# Side-chain replacements in a minibinder against a CENP-V/GFA domain

A phenylalanine, with its broad, nonpolar ring, sits beside a leucine in one loop of the target, a CENP-V/GFA domain-containing protein from Sordariomycetes. The sequence used here may represent a single domain of that protein.

Target sequence: MSATTEIKRWGKADLDAFLGSLPKEVDTSTQYPGSCLCGGVRFYLAGEPLKKVFCYCDHCRKNSGGTGQQAENITIDDPKGYKTVYTIPGDTVTLFPKEKYFCSQCACTLIVMPLMLERKLAFVPTGLMNHGLDYFKPDFEYFADKRPAFLAPIPGAGSYKVQAGEHVPLDDTSVPSSE

Starting minibinder, 63 residues: GPEPLEFKSEEEMKKFPKRLAKIVLKRHPGEMEEIIDSFLYVKQEKLPEILEKFGVTKEEVEQ

Predicted structure:
Amino acid sequence: MSATTEIKRWGKADLDAFLGSLPKEVDTSTQYPGSCLCGGVRFYLAGEPLKKVFCYCDHCRKNSGGTGQQAENITIDDPKGYKTVYTIPGDTVTLFPKEKYFCSQCACTLIVMPLMLERKLAFVPTGLMNHGLDYFKPDFEYFADKRPAFLAPIPGAGSYKVQAGEHVPLDDTSVPSSE
Amino acid sequence: GPEPLEFKSEEEMKKFPKRLAKIVLKRHPGEMEEIIDSFLYVKQEKLPEILEKFGVTKEEVEQ
């Protein structure tokens, strides 16, 4: 049981009102609130992420340090209007642009949404979720061929590299890594 | 592998993957993980494979 009974950046009344506004069929027994550093932009994940990952790619290193969730059902609450967008241009790895949301007040990187997927997918840095690093152990390590030497593989997580535009097991030698 | 797609302009080439993703998202709403795996790191030379995988024609995307 968590030592904390109160969400740091949400008061109980605010959380209760939000939970009451969700469609009746949404399972609120699993709830994962979060926020930027200053608390001005708030998030709620209703239910489970699609995937829990640690990604070693250049974008993820800079945006989150590696941890993240791939999720469809993120609600953003921005009552002060701090949510600001930077469009990440495509590069040699992700050819097409993504929108990176950040807080204009505290500069915290928030959510990254691939534009190609009609903003239906969010990459959510795990550290934004309250106690997220305790609850969201990665099941996947992506770009694990770029894992720095001082880090060990995460126990129980699969290690993957990208070959030919797909995630393949790190030890797969059937396709050249340069493709 | 499949022949690369040919486009009338660089503008049409750049628009094609997003138009394709929009069609795929609409037709395959329960397949988000597979859609992510196909599109997140997509390169232009892989577009014919994606068309075949999701049963979409080049002409449908270009309409």

Every structure here is computed, and every gain, loss or tie is an estimate rather than a measurement. Each trial makes replacements in the binder and compares the result with the reference, the best design so far. The first reference is the starting design, which has no reliably predicted position on the target.

## Trial 1: F39L

Binder F39, in helix 2, exchanges its aromatic ring for a smaller, branched leucine. Without a dependable pose, the phenylalanine has no assignable partners. The variant ranks lower and is set aside. Its placement is also uncertain, so contacts cannot explain the decline.

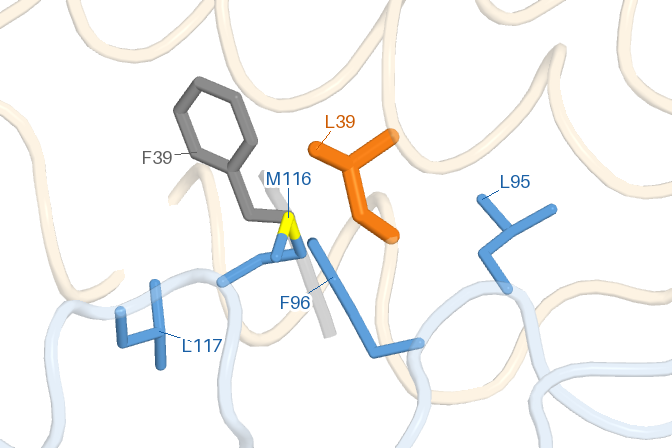
F39L near target L95, F96, M116 and L117, with the old side chain gray, the new one orange and target residues blue. Throughout, dashed lines are the polar contacts of just the one model drawn; the description keeps to bonds found in a majority of the models.

## Trial 2: L25F

In helix 1, binder L25, whose contacts are likewise unknown, becomes a bulkier phenylalanine. This design also ranks below the reference. The added ring brings no settled binding mode, and leucine stays.

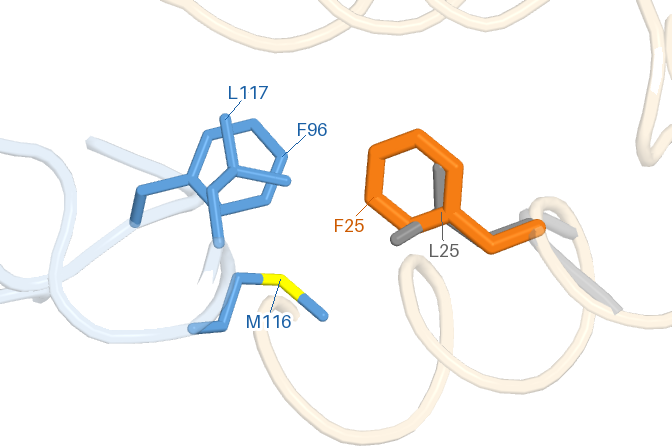
L25F near target F96, M116 and L117, with the old binder laid onto the new pose.

## Trial 3: V42R

A long, positively charged arginine replaces binder V42, a loop residue with no established partners. The ranking falls, and the replacement is dropped. The model again offers no trustworthy interface from which to read a cause.

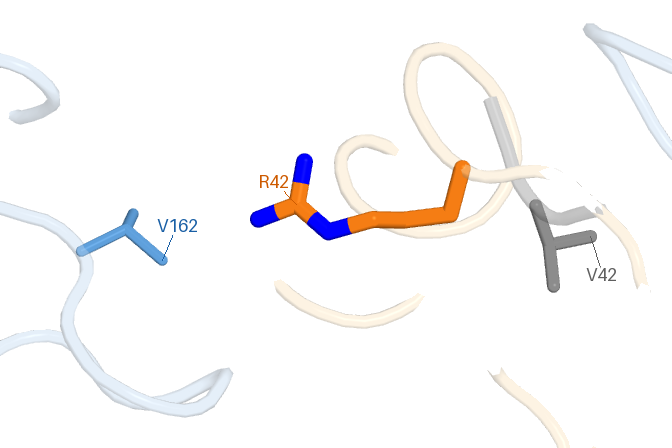
V42R near target V162, with the old binder superimposed on the new pose.

## Trial 4: K22N+F39I

Binder K22 in helix 1 becomes a neutral asparagine, while F39 in helix 2 becomes isoleucine. Neither original residue has defined contacts. The pair ranks lower and is discarded. Docking remains uncertain, and the two effects cannot be separated.

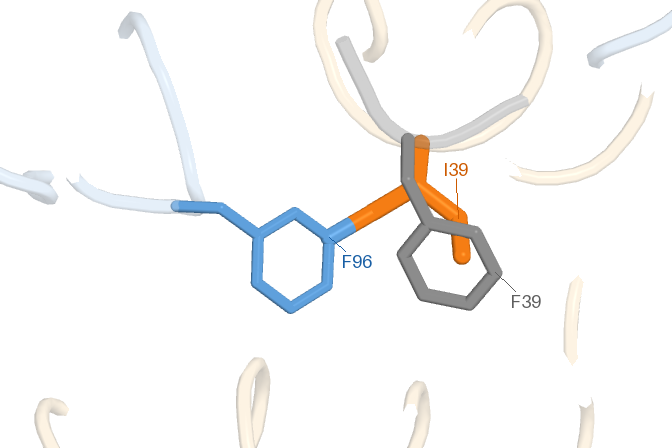
F39I near target F96, with the old binder laid onto the new pose.

## Trial 5: M32R

Binder M32, a flexible, nonpolar residue in helix 2 with no known partners, becomes arginine. The result ranks lower, so methionine remains. No reliable pose emerges to show how the charge is accommodated.

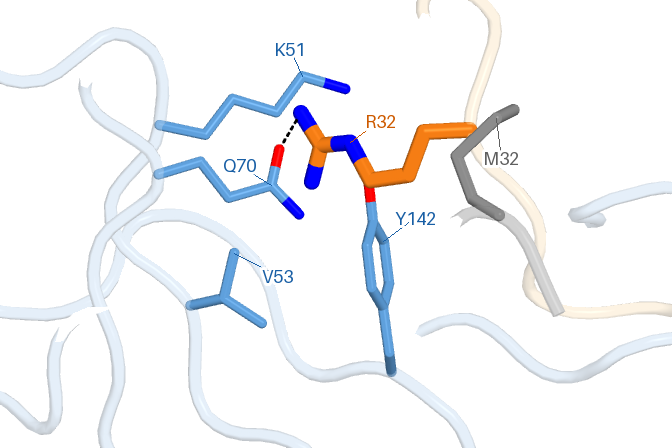
M32R near target K51, V53, Q70 and Y142, with the old binder overlaid on the new pose.

## Trial 6: L25V

This replacement shortens binder L25 in helix 1, still without assignable contacts, to valine. It ranks lower and is not kept. Both a larger and a smaller side chain thus trail leucine, although the uncertain poses do not reveal why.

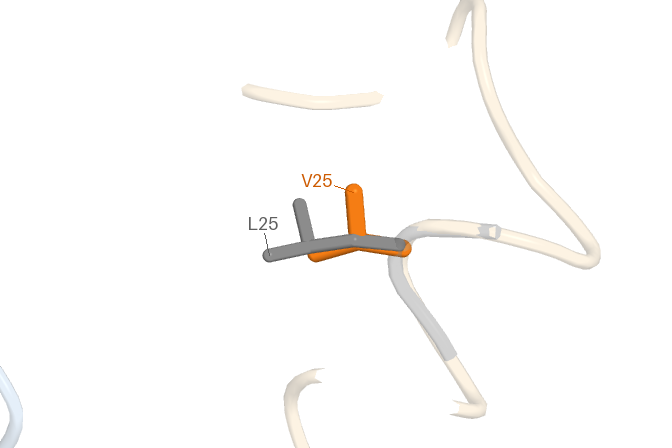
L25V, with the old binder laid onto the new pose and no target residue close enough to draw.

## Trial 7: Y41W

Binder Y41, a loop residue with undetermined partners, trades its phenol for tryptophan's larger indole. The reference keeps its place, as the variant ranks lower. Extra aromatic surface does not settle the binder onto the target.

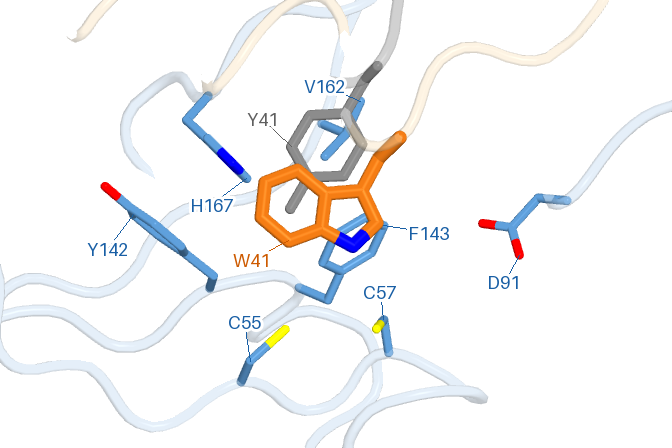
Y41W near target C55, C57, D91, Y142, F143, V162 and H167.

## Trial 8: K18E+E33K

Two binder charges are reversed: K18 in helix 1 becomes negative, and E33 in helix 2 becomes positive. Neither has defined contacts beforehand. The design ranks higher and becomes the reference, carrying both replacements forward.

An interface can now be described. Binder E18 grazes target F96 and M116, while binder K33 rests against target L50. Lysine's long hydrocarbon stem may suit that leucine better than glutamate does, and the rearranged charges may favor one orientation. Neither replacement is tested alone, so the credit belongs to the pair.

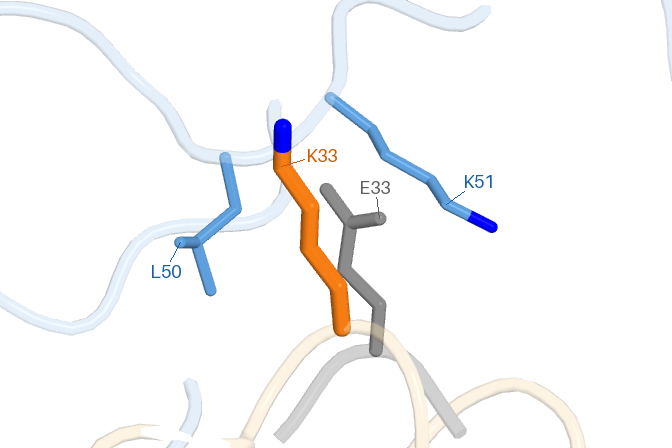
E33K beside target L50 and K51.

## Trial 9: I36A

Binder I36, in helix 2, packs against target L121. Alanine cuts its side chain back to a methyl group. The variant ranks far higher and takes over as the reference.

Binder A36 only brushes target Q70, L117 and L121, but binder L40, one helical turn away, now packs against L121. The isoleucine probably holds the helix off the target, and removing its bulk lets a neighbor settle in. Alanine also favors helix formation. A hydrophobic contact can therefore be worth giving up if it obstructs a better fit.

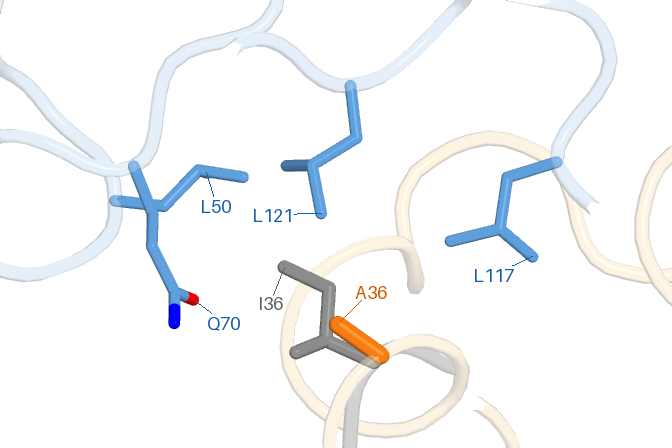
I36A among target L50, Q70, L117 and L121.

## Trial 10: E10R

Binder E10, in helix 1, makes no consistent contact with the target and is replaced by arginine. The ranking is essentially unchanged, so the reference stands. Arginine finds no steady partner either, which probably explains why the charge matters so little.

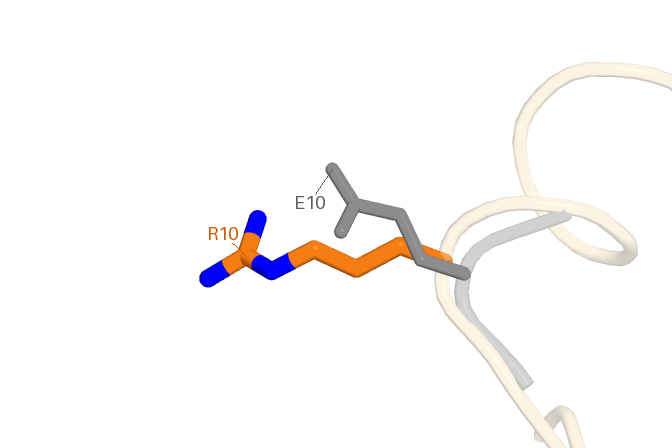
E10R, with no target residue near enough to be drawn.

## Trial 11: Y41T

Binder Y41 now lies against target V93, F143, V162, G165 and H167. A short, polar threonine takes its place in the loop. This variant ranks lower, and tyrosine is retained.

Threonine keeps the contacts with V162, G165 and H167 and forms a hydrogen bond to the G165 backbone, but it no longer reaches V93 or F143. The new bond apparently cannot repay the lost nonpolar packing. Since tryptophan also ranks lower, albeit in a design without a reliable pose, size alone is unlikely to be the whole requirement.

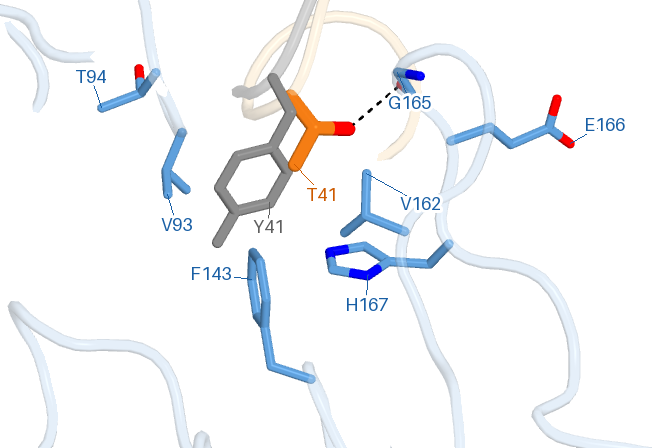
Y41T among target V93, T94, F143, V162, G165, E166 and H167.

## Trial 12: A36V+V42P

Binder A36 in helix 2, lightly touching target Q70, L117 and L121, grows to valine. Loop residue V42, which skims target L95, F96, M116 and G165, becomes proline. Together they rank lower, and neither is kept.

Locally, both appear to gain: V36 packs against L121, and P42 against F96 and M116. Binder K43 also meets target G165. However, binder M32 loses target L121, and binder L40 loses both P114 and L121. Renewed crowding at position 36 would fit trial 9, but proline's backbone restriction could also be responsible.

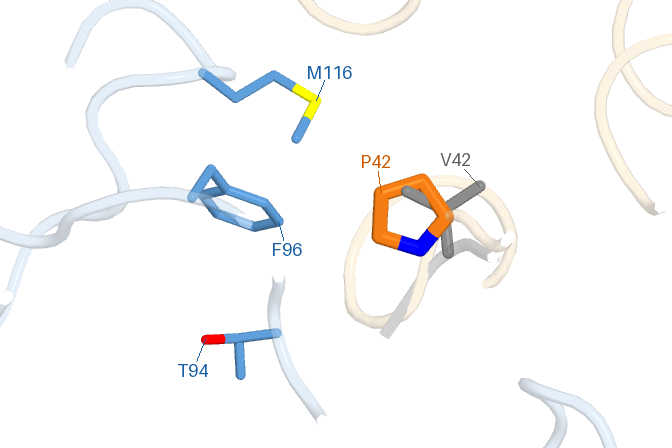
V42P near target T94, F96 and M116.

## Trial 13: K46E

In helix 3, binder K46 lies against target A164 and E166 and forms a salt bridge with the latter. Glutamate reverses its charge. The design ranks below the reference and is set aside.

Binder E46 keeps A164 and hydrogen-bonds to the target G165 backbone, but loses E166. Elsewhere, binder E18 stops packing against target M116 and binder Y41 against G165. Binder P17 gains target L95, and binder E49 no longer lies near the like-charged E166. Repulsion between the new carboxylate and E166 plausibly drives this shift.

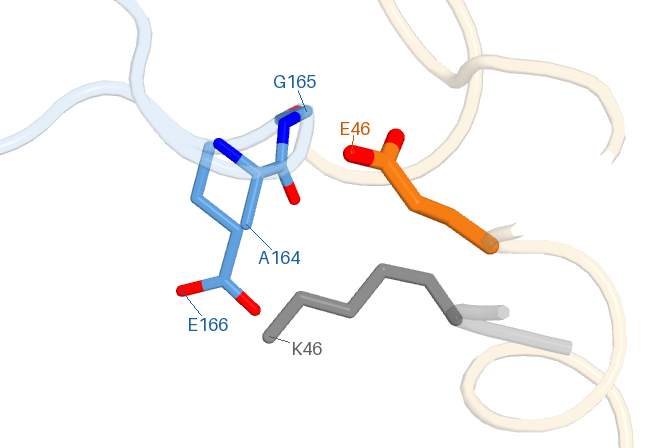
K46E beside target A164, G165 and E166.

## Trial 14: P2L+K15E

Binder P2, in the N-terminal loop, becomes leucine, and K15, in helix 1, becomes glutamate. Neither original residue steadily touches the target. The pair ranks about level with the reference and is not carried forward. The new side chains also lack stable contacts, consistent with positions outside the interface.

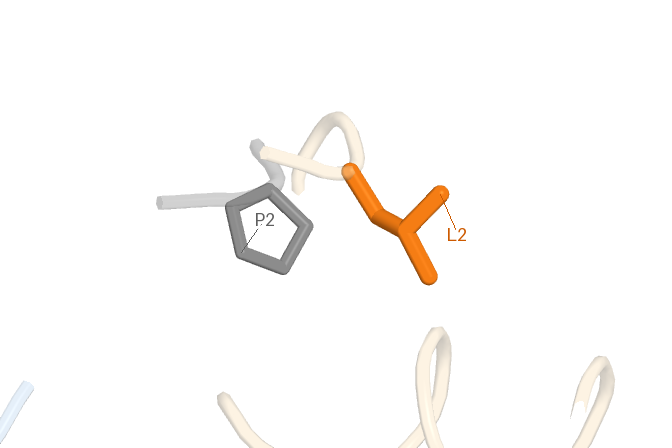
P2L, with no target residue close enough to appear.

## Trial 15: P17A

Binder P17, within helix 1, packs against target F96 and is replaced by alanine. The variant ranks higher, making it the new reference.

Alanine keeps the F96 contact, and binder K14 and E18 now pack against the same ring. Proline lacks the amide hydrogen needed for regular helical hydrogen bonding. Replacing it probably lets the helix present a more even face to the phenylalanine.

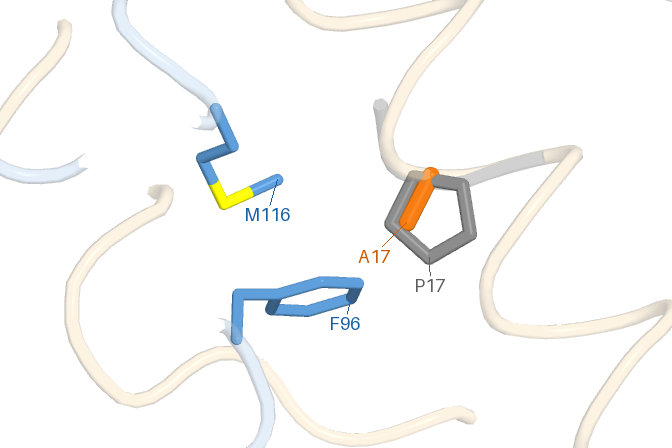
P17A near target F96 and M116.

## Trial 16: K46R

Binder K46 in helix 3, with its packing against target A164 and E166 and its salt bridge to E166, becomes arginine. The two designs rank about equally, and lysine stays.

Arginine retains the packing and makes a hydrogen bond to the target G165 backbone in place of the salt bridge. Alongside K46E, this suggests that a long, positive side chain near E166 matters more than that particular bridge.

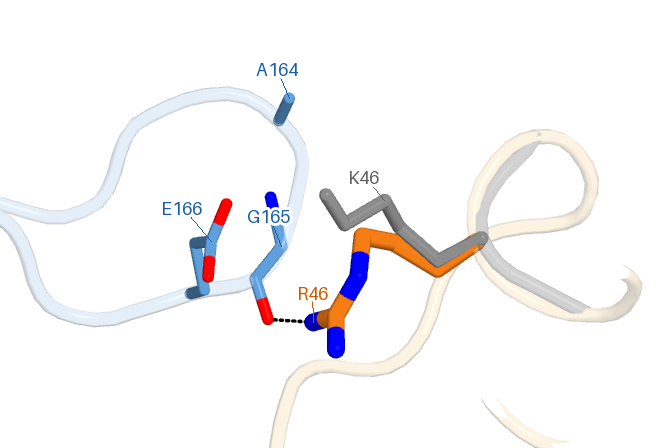
K46R beside target A164, G165 and E166.

## Trial 17: E10I+M32L

Binder E10 in helix 1, now just grazing target L95, becomes isoleucine. M32 in helix 2, which packs against target L50, E72, K120 and L121, becomes leucine. The ranking hardly moves, leaving the reference unchanged.

Binder I10 has no steady contact, while L32 keeps all of methionine's partners. Binder K14 gains a hydrogen bond to the target L95 backbone, and binder K33 gains packing against target L50, without evident benefit. Leucine seems an adequate nonpolar substitute, though it is tested only in this pair.

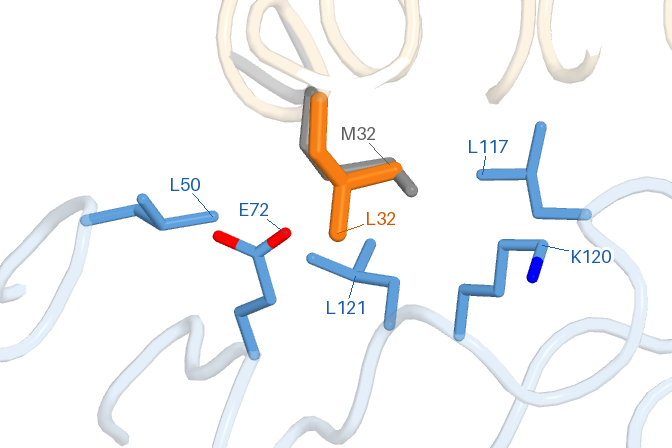
M32L among target L50, E72, L117, K120 and L121.

## The design with K18E+E33K+I36A+P17A

The best design overall is the reference from trial 15. It ranks far higher than the start and has a confidently predicted interface.

Final sequence: GPEPLEFKSEEEMKKFAERLAKIVLKRHPGEMKEIADSFLYVKQEKLPEILEKFGVTKEEVEQ

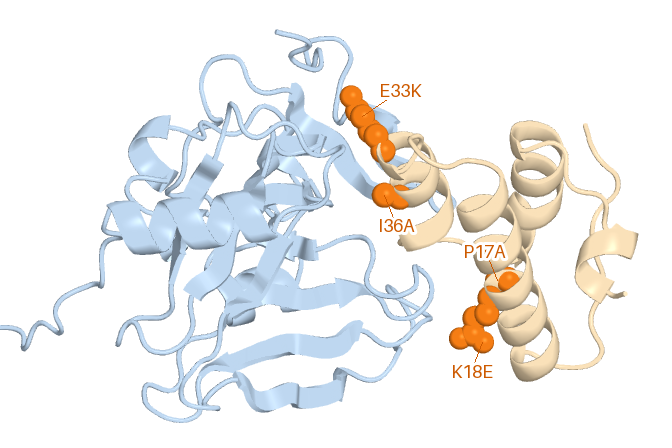
The whole final complex, with the target pale blue, the binder pale orange and side chains that differ from the start as orange spheres.

## What the predictions favor for this target

The modelled interface rests largely on nonpolar packing. Target F96 is surrounded by binder K14, A17, E18 and V42, and alanine is preferred to proline at position 17. Binder L25 meets target L117 and E118, and binder F39 covers target M116. The alternatives tried at 25 and 39 rank lower, though only in designs with uncertain poses.

Along helix 2, the predictions favor a small side chain at binder position 36 between larger hydrophobic ones. Methionine, or probably leucine, at 32 reaches target L50, E72, K120 and L121, while binder L40 packs against target P114, L121 and F123. Tyrosine is the preferred residue tested at binder position 41, spanning target V93, F143, V162, G165 and H167.

Among the charges, binder D37 forms a salt bridge with target K51, against which binder K33 also packs. K33 and E18 are supported only as a pair. Binder position 46 favors lysine or arginine beside target E166, while the nearby binder E49 remains an untested like-charge pairing.

The predictions argue against branched bulk at 36, proline at 17, a short polar residue at 41 and a negative charge at 46. The replacements tried at binder positions 2, 10 and 15, which have little or no target contact, offer no evident gain.